# Fitting a nanobody to calpain-13

A surface that mixes oily side chains, acids and exposed backbone poses a chemical problem: a binder must cover the nonpolar parts without leaving polar groups stripped of water and short of partners. Here that surface belonged to the protease domain of human calpain-13 (UniProt Q6MZZ7).

Target sequence: TFKDETFPAADSSIGQKLLQEKRLSNVIWKRPQDLPGGPPHFILDDISRFDIQQGGAADCWFLAALGSLTQNPQYRQKILMVQSFSHQYAGIFRFRFWQCGQWVEVVIDDRLPVQGDKCLFVRPRHQNQEFWPCLLEKAYAKLLGSYSDLHYGFLEDALVDLTGGVITNIHLHSSPVDLVKAVKTATKAGSLITCATPSGPTDTAQAMENGLVSLHAYTVTGAEQIQYRRGWEEIISLWNPWGWGEAEWRGRWSDGSQEWEETCDPRKSQLHKKREDGEFWMSCQDFQQKFIAMFICSEI

Starting nanobody: QVQLVESGGGLVQPGGSLRLSCAASGFTFSDYRSYTLGWFRQAPGQGLEAVAAISGSGGRTYYADSVKGRFTISRDNSKNTLYLQMNSLRAEDTAVYYCAAHPGYGSYYTEFYDYWGQGTLVTVSS

Folding the sequences together gives this model.
């Protein structure tokens, strides 16, 4: 099976920042076949943002962009290509990124850094069976130099690197914006939409009492007007690339909130119960207060 | 209230070097070490141009193409100070240089920088 000499299964590929910060020693690298959970798949069934679960790198800026990308078939096919662990498998995978005005191919071997039997970084979903997100993160780490180079990157870079598109940026505290219209228009156009919370009380991302994560990027997944009491309220849906529920919004329109019980909107069951894997609704008013930035990346 | 004060500007010959500093103070509700910091410049008759930016926690940097390899951005979080080391200076680097801070996750677009210094003039001339 292929062994990549330019991004080897070694500490140099992780980088000193993460080795020191996480106090890692004796990191083992394994191919997906050598992990528990049965035969590995590149893609199992459909591609979904819920296949992504952030691990030990602080790369939410990349994973949030990736979460949005999963809704665009042309970009995800361009990036992921047709690959498998079975047909002509040789332990080699390839991905495309937009660099300096052109699509470039990044080739990796499929050895992933693990601690015990768990991936250190993005983790496979569906009981260790689906690996496209782990391998794509490794390819992006190779492009940037190491997994340490994924640590707290620039939000714009991931969007451009995945699409070659043009960014519209919105400062949520200083710009009037019709969020529902903007998100619906961008979604219909196939644009990627991400957003970010401001700095919190420490120098790293942290879950806050309200359930949001400070210094963190999210995918914007939808926006709606919803019937509420004697009027209408605007709500926005977000996905946290951490991929699980302890860091979900706890305020108005959150899962289990009184607002969902009180609404008579006929779309209630469609909107409220999509997934419980880091996706949630909040009012657009709360969104504009709690988030600082939104990015829309559109095709040229 | 967050305040940013630049220093280190002046007159320098082409090919010379200069180091700008930006002292920051006044943080009350969030950790300055997580802010994204940047240097911007404005030449006479021109708009603002992003020169360089540095993230808080990761130390990742951005440089405009016109300055790559010549300028180095760095920060000292123990002194709440941002630096720009400018080497191999050219006449076209003449501008007022501004320090700016974004209280959030990495971006180098000017629209996200809420806090700005008053600027320091750099003149590159024979």
């Amino acid at each position: 099976t292929f062994k990549d000499e330019t991004f080897p299964a070694a500490d140099s590929s992780i980088g000193q920042k993460l080795l020191q910060e996480k106090r890692l020693s004796n990191v083992i690298w394994k191919r997906p076949q050598d992990l528990p959970g049965g035969p590995p798949h590149f893609i199992l069934d459909d591609i979904s943002r819920f296949d992504i679960q952030q691990g030990g790198a602080a790369d939410c800026w990349f994973l949030a962009a990736l979460g949005s990308l999963t809704q665009n078939p042309q970009y995800r096919q361009k990036i992921l290509m047709v690959q498998s662990f079975s047909h002509q498998y040789a332990g080699i995978f390839r991905f495309r990124f937009w660099q300096c005005g052109q699509w470039v191919e990044v080739v990796i071997d499929d050895r992933l850094p693990v601690q015990g039997d768990k991936c250190l970084f993005v983790r496979p979903r569906h009981q260790n069976q689906e690996f496209w997100p782990c391998l794509l993160e490794k390819a992006y780490a190779k492009l940037l130099g190491s997994y340490s180079d994924l640590h707290y990157g620039f939000l714009e870079d991931a969007l451009v690197d995945l699409t070659g598109g043009v960014i519209t940026n919105i400062h949520l505290h200083s710009s009037p914006v019709d969020l529902v219209k903007a998100v619906k228009t961008a979604t219909k156009a196939g644009s990627l939409i991400t957003c970010a919370t401001p700095s919190g009380p420490t120098d790293t991302a942290q879950a806050m009492e309200n359930g949001l994560v400070s210094l963190h990027a999210y995918t914007v997944t939808g926006a709606e007007q919803i019937q509420y009491r004697r009027g209408w309220e605007e709500i926005i849906s977000l996905w946290n690339p951490w991929g699980w529920g302890e860091a979900e919004w706890r305020g108005r329109w959150s899962d289990g909130s009184q607002e969902w019980e009180e609404t008579c909107d006929p779309r209630k069951s469609q909107l409220h119960k999509k997934r419980e894997d880091g996706e949630f609704w909040m009012s657009c008013q709360d969104f504009q207060q709690k988030f600082i930035a939104m990015f829309i990346c559109s095709e040229i | 209230q967050v305040q940013l004060v630049e220093s280190g500007g002046g007159l320098v010959q082409p090919g010379g070097s200069l180091r700008l500093s930006c002292a920051a103070s006044g943080f009350t509700f969030s950790d300055y070490r997580s802010y994204t910091l940047g240097w911007f410049r404005q030449a006479p008759g021109q708009g603002l141009e992003a020169v360089a930016a540095i993230s808080g926690s990761g130390g990742r940097t951005y440089y405009a193409d016109s300055v790559k390899g010549r300028f180095t951005i760095s920060r000292d979080n123990s002194k709440n100070t941002l630096y720009l080391q400018m080497n191999s200076l050219r006449a076209e680097d003449t501008a007022v240089y501004y320090c700016a801070a974004h209280p959030g996750y990495g971006s180098y677009y000017t629209e996200f920088y809420d806090y700005w210094g008053q600027g320091t003039l750099v003149t590159v001339s024979s």

All structures and outcomes were computed, and none was tested experimentally. Numbering is sequential along each chain and follows no antibody scheme.

Of the nanobody's three binding loops, CDR1 initially lay along target residues S199 to D203, CDR2 met Y152 to F154, and CDR3 reached from W61 past E156 to the strands bearing N169 and F295. Each trial modified the parent sequence, meaning the best design so far.

## Trial 1: D31R+G58Y+F112L

All told, the D31R+G58Y+F112L variant was predicted to bind far more weakly. In the parent sequence, the backbones of D31 and G58 hydrogen-bonded to target G200 and K17, respectively, while F112 rested on the target strands. The variant could not be placed reliably, so no contact explained the loss.

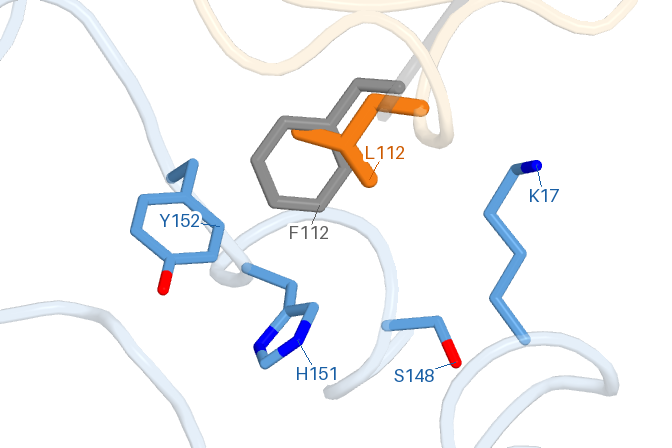
F112L near target K17, H151 and Y152 (blue), with the old side chain gray, the new one orange and the old binder overlaid on the new pose. Dashes in these pictures mark polar contacts in a single prediction; the discussion ignores those that don't recur across predictions.

## Trial 2: D31P+S107T

The predicted effect of D31P+S107T on binding was a large reduction. Binder D31 had hydrogen-bonded to the target backbone at G200 and D203, and S107 in CDR3 to target E156. Proline restricts the backbone and threonine adds a branch, so loop strain was possible, but no dependable pose emerged to show it.

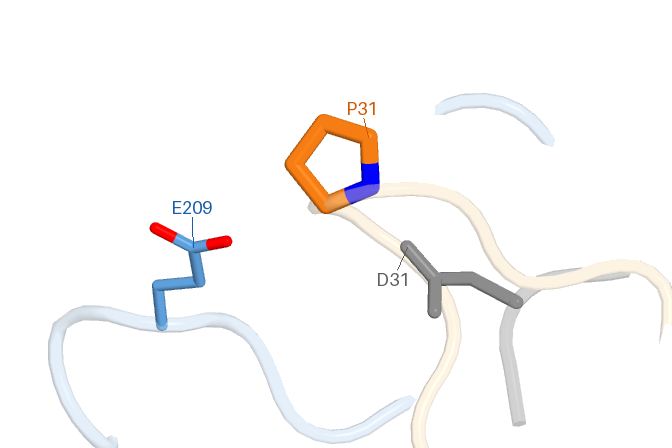
D31P near target E209, with the old binder overlaid on the new pose.

## Trial 3: F112T

Introducing F112T gave looser predicted binding. The CDR3 phenylalanine had covered target N169, I170, H171, A293 and F295, whereas threonine made only a hydrogen bond to N169. A small polar group apparently could not replace broad nonpolar contact with these strands.

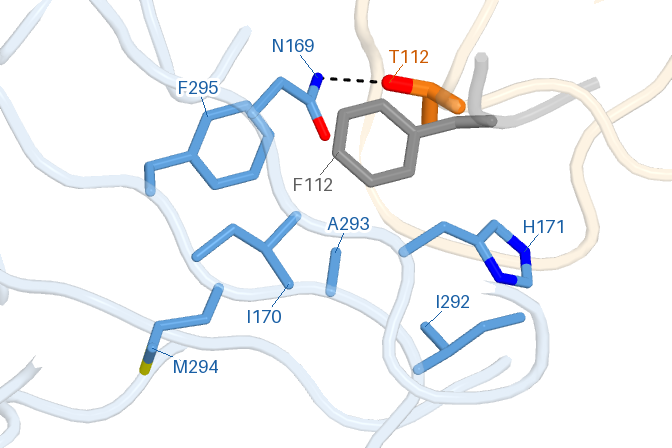
F112T beside target N169, H171 and F295.

## Trial 4: D31T+F112L

D31T+F112L yielded a binder predicted to be about equivalent to the parent sequence, which was retained. Binder T31 stayed against target T202 and D203 without aspartate's hydrogen bonds. Leucine kept phenylalanine's target partners except I170, suggesting that this patch did not require an aromatic ring.

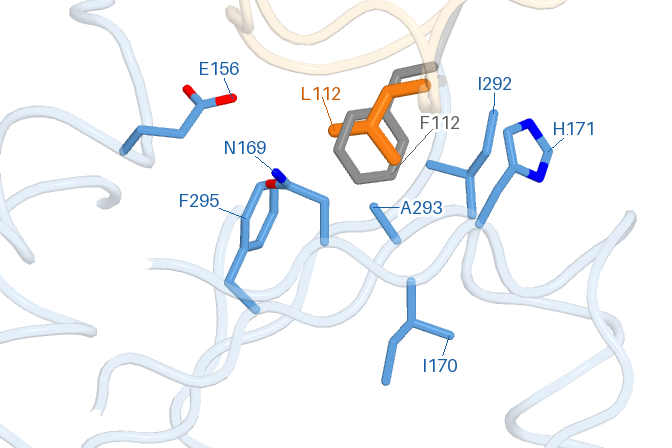
F112L beside target N169, H171, A293 and F295.

## Trial 5: G56N

The G56N variant was predicted to bind more strongly and became the parent sequence. Glycine at this CDR2 position had made no lasting contact, while asparagine reached target Y152 and L215. Binder R60 also gained contact with target W61, although D31 lost its hold on target D203. Filling unused space probably accounted for the gain.

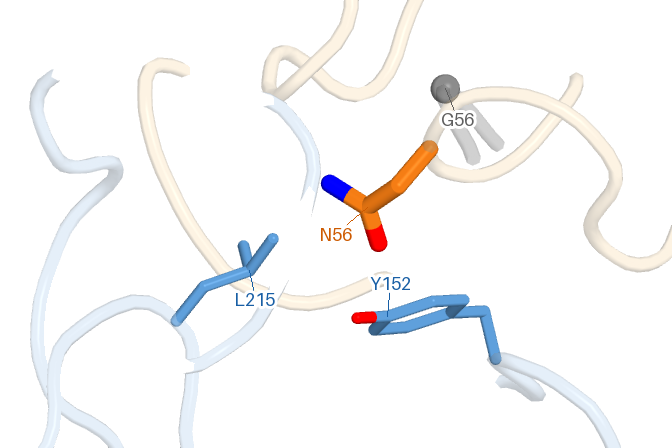
G56N beside target Y152 and L215.

## Trial 6: D31P+F112M

Judged against the parent sequence, the computed effect of D31P+F112M was neutral, and neither mutation was kept. Flexible, nonpolar methionine preserved the strand contacts except target A293. Proline gave up the backbone bond to target G200, but binder Y32 and R33 engaged target S199, perhaps in compensation.

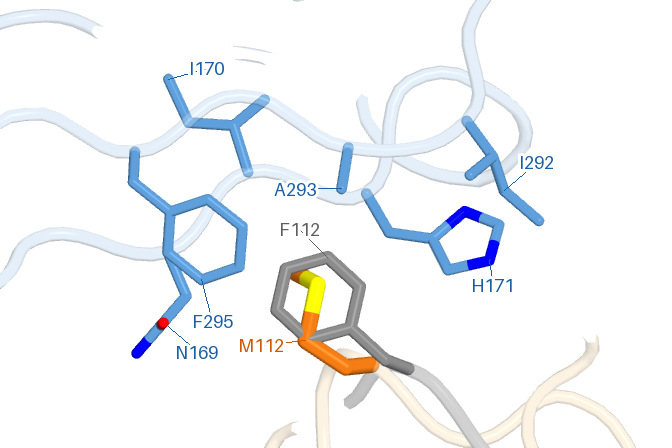
F112M beside target N169, I170, H171 and F295.

## Trial 7: T36A+N56G+F112L

With T36A+N56G+F112L, predicted binding became much looser. Restoring glycine removed the contacts with target Y152 and L215. The whole binder shifted, leaving its L112 only grazing target L155, I292 and F295. Binder position 36 merely brushed target F154 before and after, so any contribution from T36A was probably indirect, perhaps through loop support.

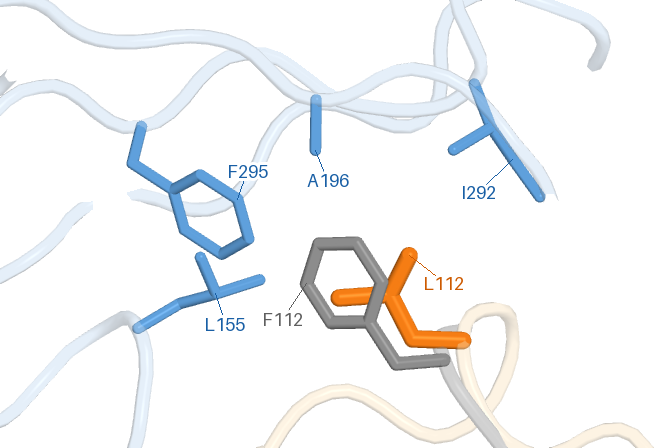
F112L near target L155, I292 and F295, with the old binder overlaid on the new pose.

## Trial 8: D31R+N56G+F112L

Applied to the parent sequence, D31R+N56G+F112L yielded a looser predicted binder. Arginine hydrogen-bonded to the backbone of target G200 and leucine stayed on the strands, but glycine again vacated target Y152 and L215, a plausible cause of the decline.

This variant differed from that of trial 1 only in keeping binder G58. Its recognizable pose therefore implicated G58Y in the earlier loss.

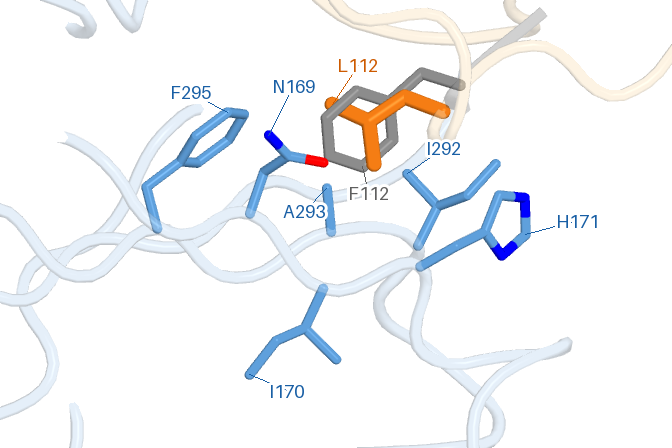
F112L beside target N169, H171, A293 and F295.

## Trial 9: S30Y+S107T+F112M

Overall, the S30Y+S107T+F112M variant was predicted to bind no differently, and the parent sequence stood. Tyrosine lay against target S199 and G200, where serine had scarcely reached. Threonine retained the hydrogen bond to target E156, and methionine matched phenylalanine's partners. The added CDR1 contact brought no evident net benefit.

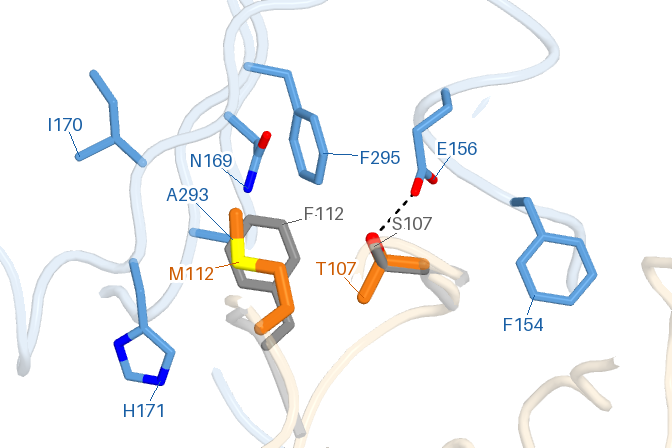
F112M and S107T beside target E156, N169 and F295.

## Trial 10: F29T

The effect of F29T on modelled binding was neutral, and it was not carried forward. Both side chains only skimmed the target near P201, consistent with a peripheral CDR1 position. Elsewhere, binder R60 gained a salt bridge to target D149 while binder N56 lost contact with target L215.

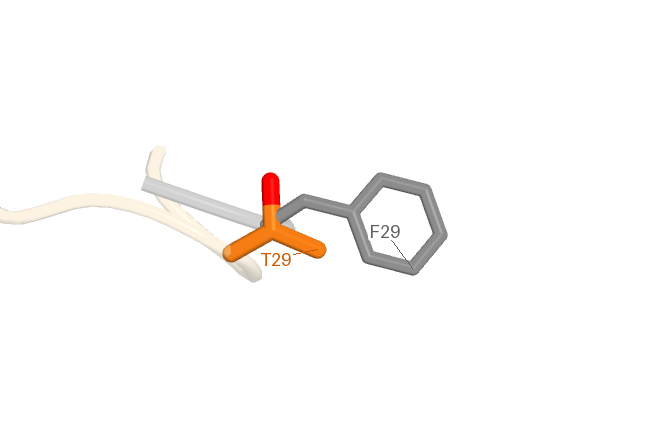
F29T, with no target residue close enough to be drawn.

## Trial 11: D31P+S55T+S107T+E111D+F112M

Introducing D31P+S55T+S107T+E111D+F112M gave tighter predicted binding, and all five mutations entered the parent sequence. In CDR2, T55 exchanged serine's hydrogen bond to the target Y152 backbone for broader contact across Y152, G153 and F154. Binder T107 and M112 preserved their predecessors' contacts, while P31 and D111 made only glancing ones.

S55T's added methyl group offered a plausible explanation, but no variant isolated it. The pair D31P+S107T, so costly in trial 2, was evidently tolerated in this setting.

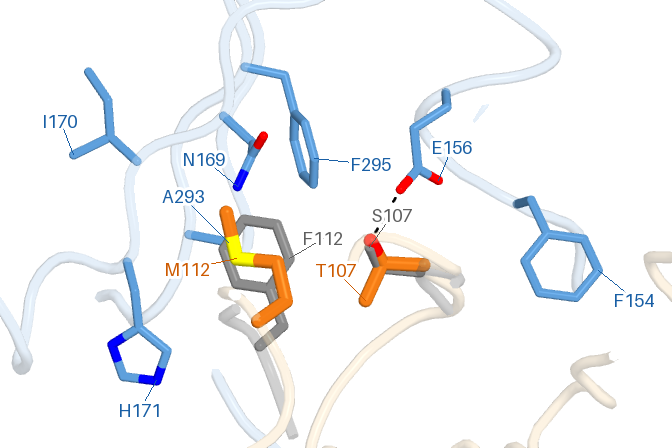
F112M and S107T beside target F154, E156, H171 and F295.

## Trial 12: Y32N+N56S+S57D+Y62G+G106I

Y32N+N56S+S57D+Y62G+G106I yielded a far looser binder in the prediction, with no trustworthy placement. Binder Y32 had rested on target P198 and S199, and binder Y62 on target F154. Binder S57 and G106 had hydrogen-bonded to target K17 and L155, respectively, while N56 only brushed target L215. Losing aromatic surface or crowding the close backbone pairing at G106 could each have contributed.

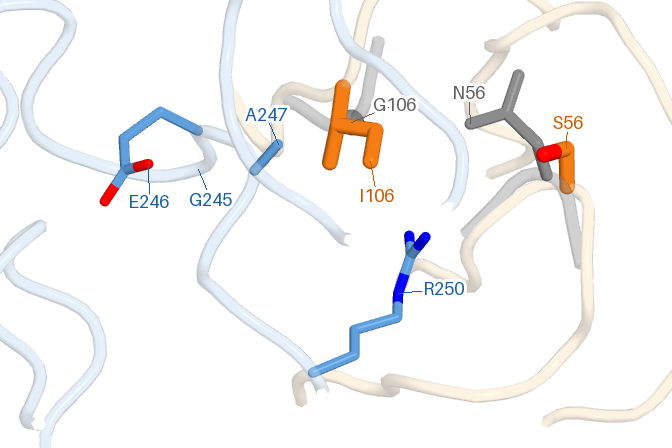
G106I and N56S with target E246, A247 and R250, the old binder overlaid on the new pose.

## Trial 13: F29S+S30Y+Y32F+S34T+N56H

All told, the F29S+S30Y+Y32F+S34T+N56H variant was predicted to bind more strongly and became the parent sequence. Where asparagine had only grazed target L215, histidine contacted Y152, D203 and L215 and hydrogen-bonded to the D203 backbone. Its flat, polar ring seemed suited to this mixed surface.

In CDR1, T34 added a hydrogen bond to target S199 and contact with T202, and binder Y30 covered target S199 and G200. Binder position 29 remained disengaged, and F32 lost tyrosine's contacts. No single mutation could be credited.

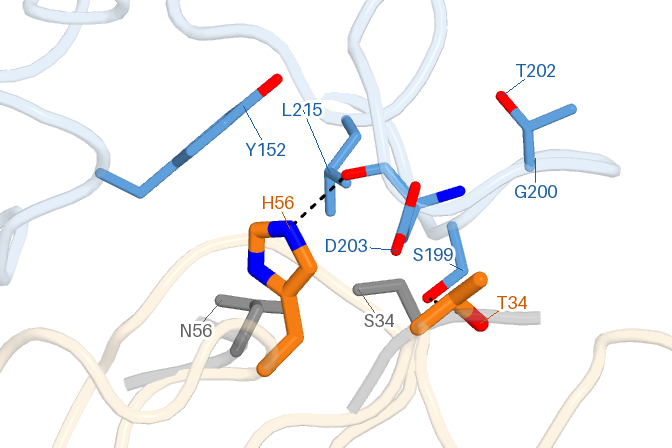
S34T and N56H beside target Y152, S199, D203 and L215.

## Trial 14: S57F

The predicted effect of S57F on binding was a reduction, so serine stayed. Its hydrogen bond to target K17 gave way to ring contacts with Y152, D203 and L215, the patch already occupied by binder H56. Histidine lost its bond to the target D203 backbone, suggesting that the neighbouring rings competed for space.

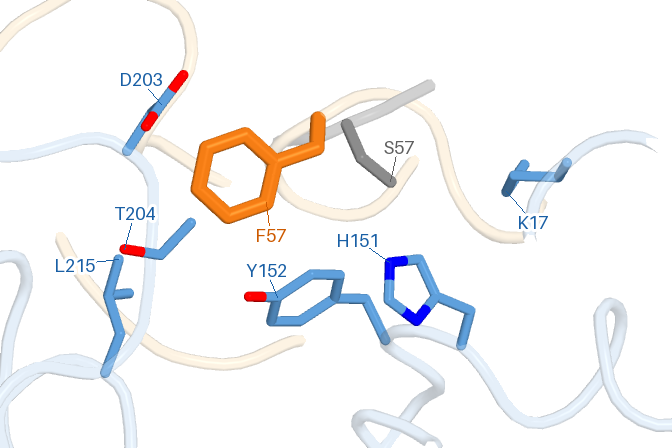
S57F beside target K17, Y152, D203 and L215.

## The resulting design

The best design came from trial 13 and was predicted to bind far more strongly than the starting nanobody, with a confidently modelled interface. It carried F29S+S30Y+D31P+Y32F+S34T+S55T+G56H+S107T+E111D+F112M.

Final sequence: QVQLVESGGGLVQPGGSLRLSCAASGFTSYPFRTYTLGWFRQAPGQGLEAVAAITHSGGRTYYADSVKGRFTISRDNSKNTLYLQMNSLRAEDTAVYYCAAHPGYGTYYTDMYDYWGQGTLVTVSS

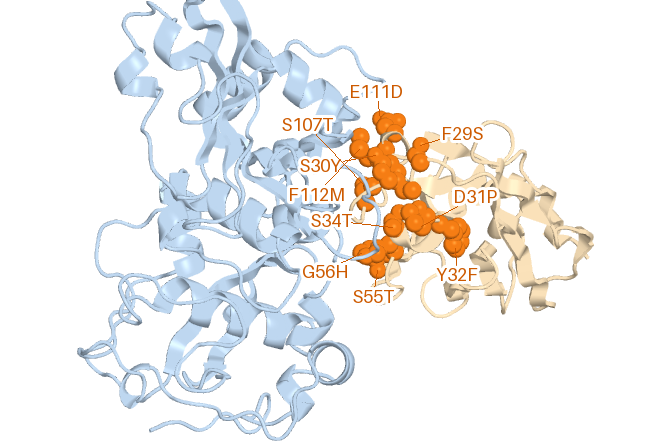
The final complex, with the target pale blue, the binder pale orange and side chains that differ from the start as orange spheres.

## What the target asks of a binder

The predictions favored designs built around a persistent core. Binder Y105 lay against target C60, W61 and L155, Y108 and Y109 met target E156, and R60 formed a salt bridge with target D157, although these binder positions were never varied.

Around that core, they favored a sizeable nonpolar side chain at binder position 112 (phenylalanine, methionine or, in one setting, leucine) and a hydroxyl at 107 facing target E156. Position 56 did better with asparagine than glycine, and the best combination placed histidine there, with threonines at 34 and 55 against the target loops.

The predictions disfavored a small polar residue at binder position 112 and bulky aromatics at 57 or 58. Less certainly, because the mutations came in groups, they argued against replacing binder T36, Y62 or G106.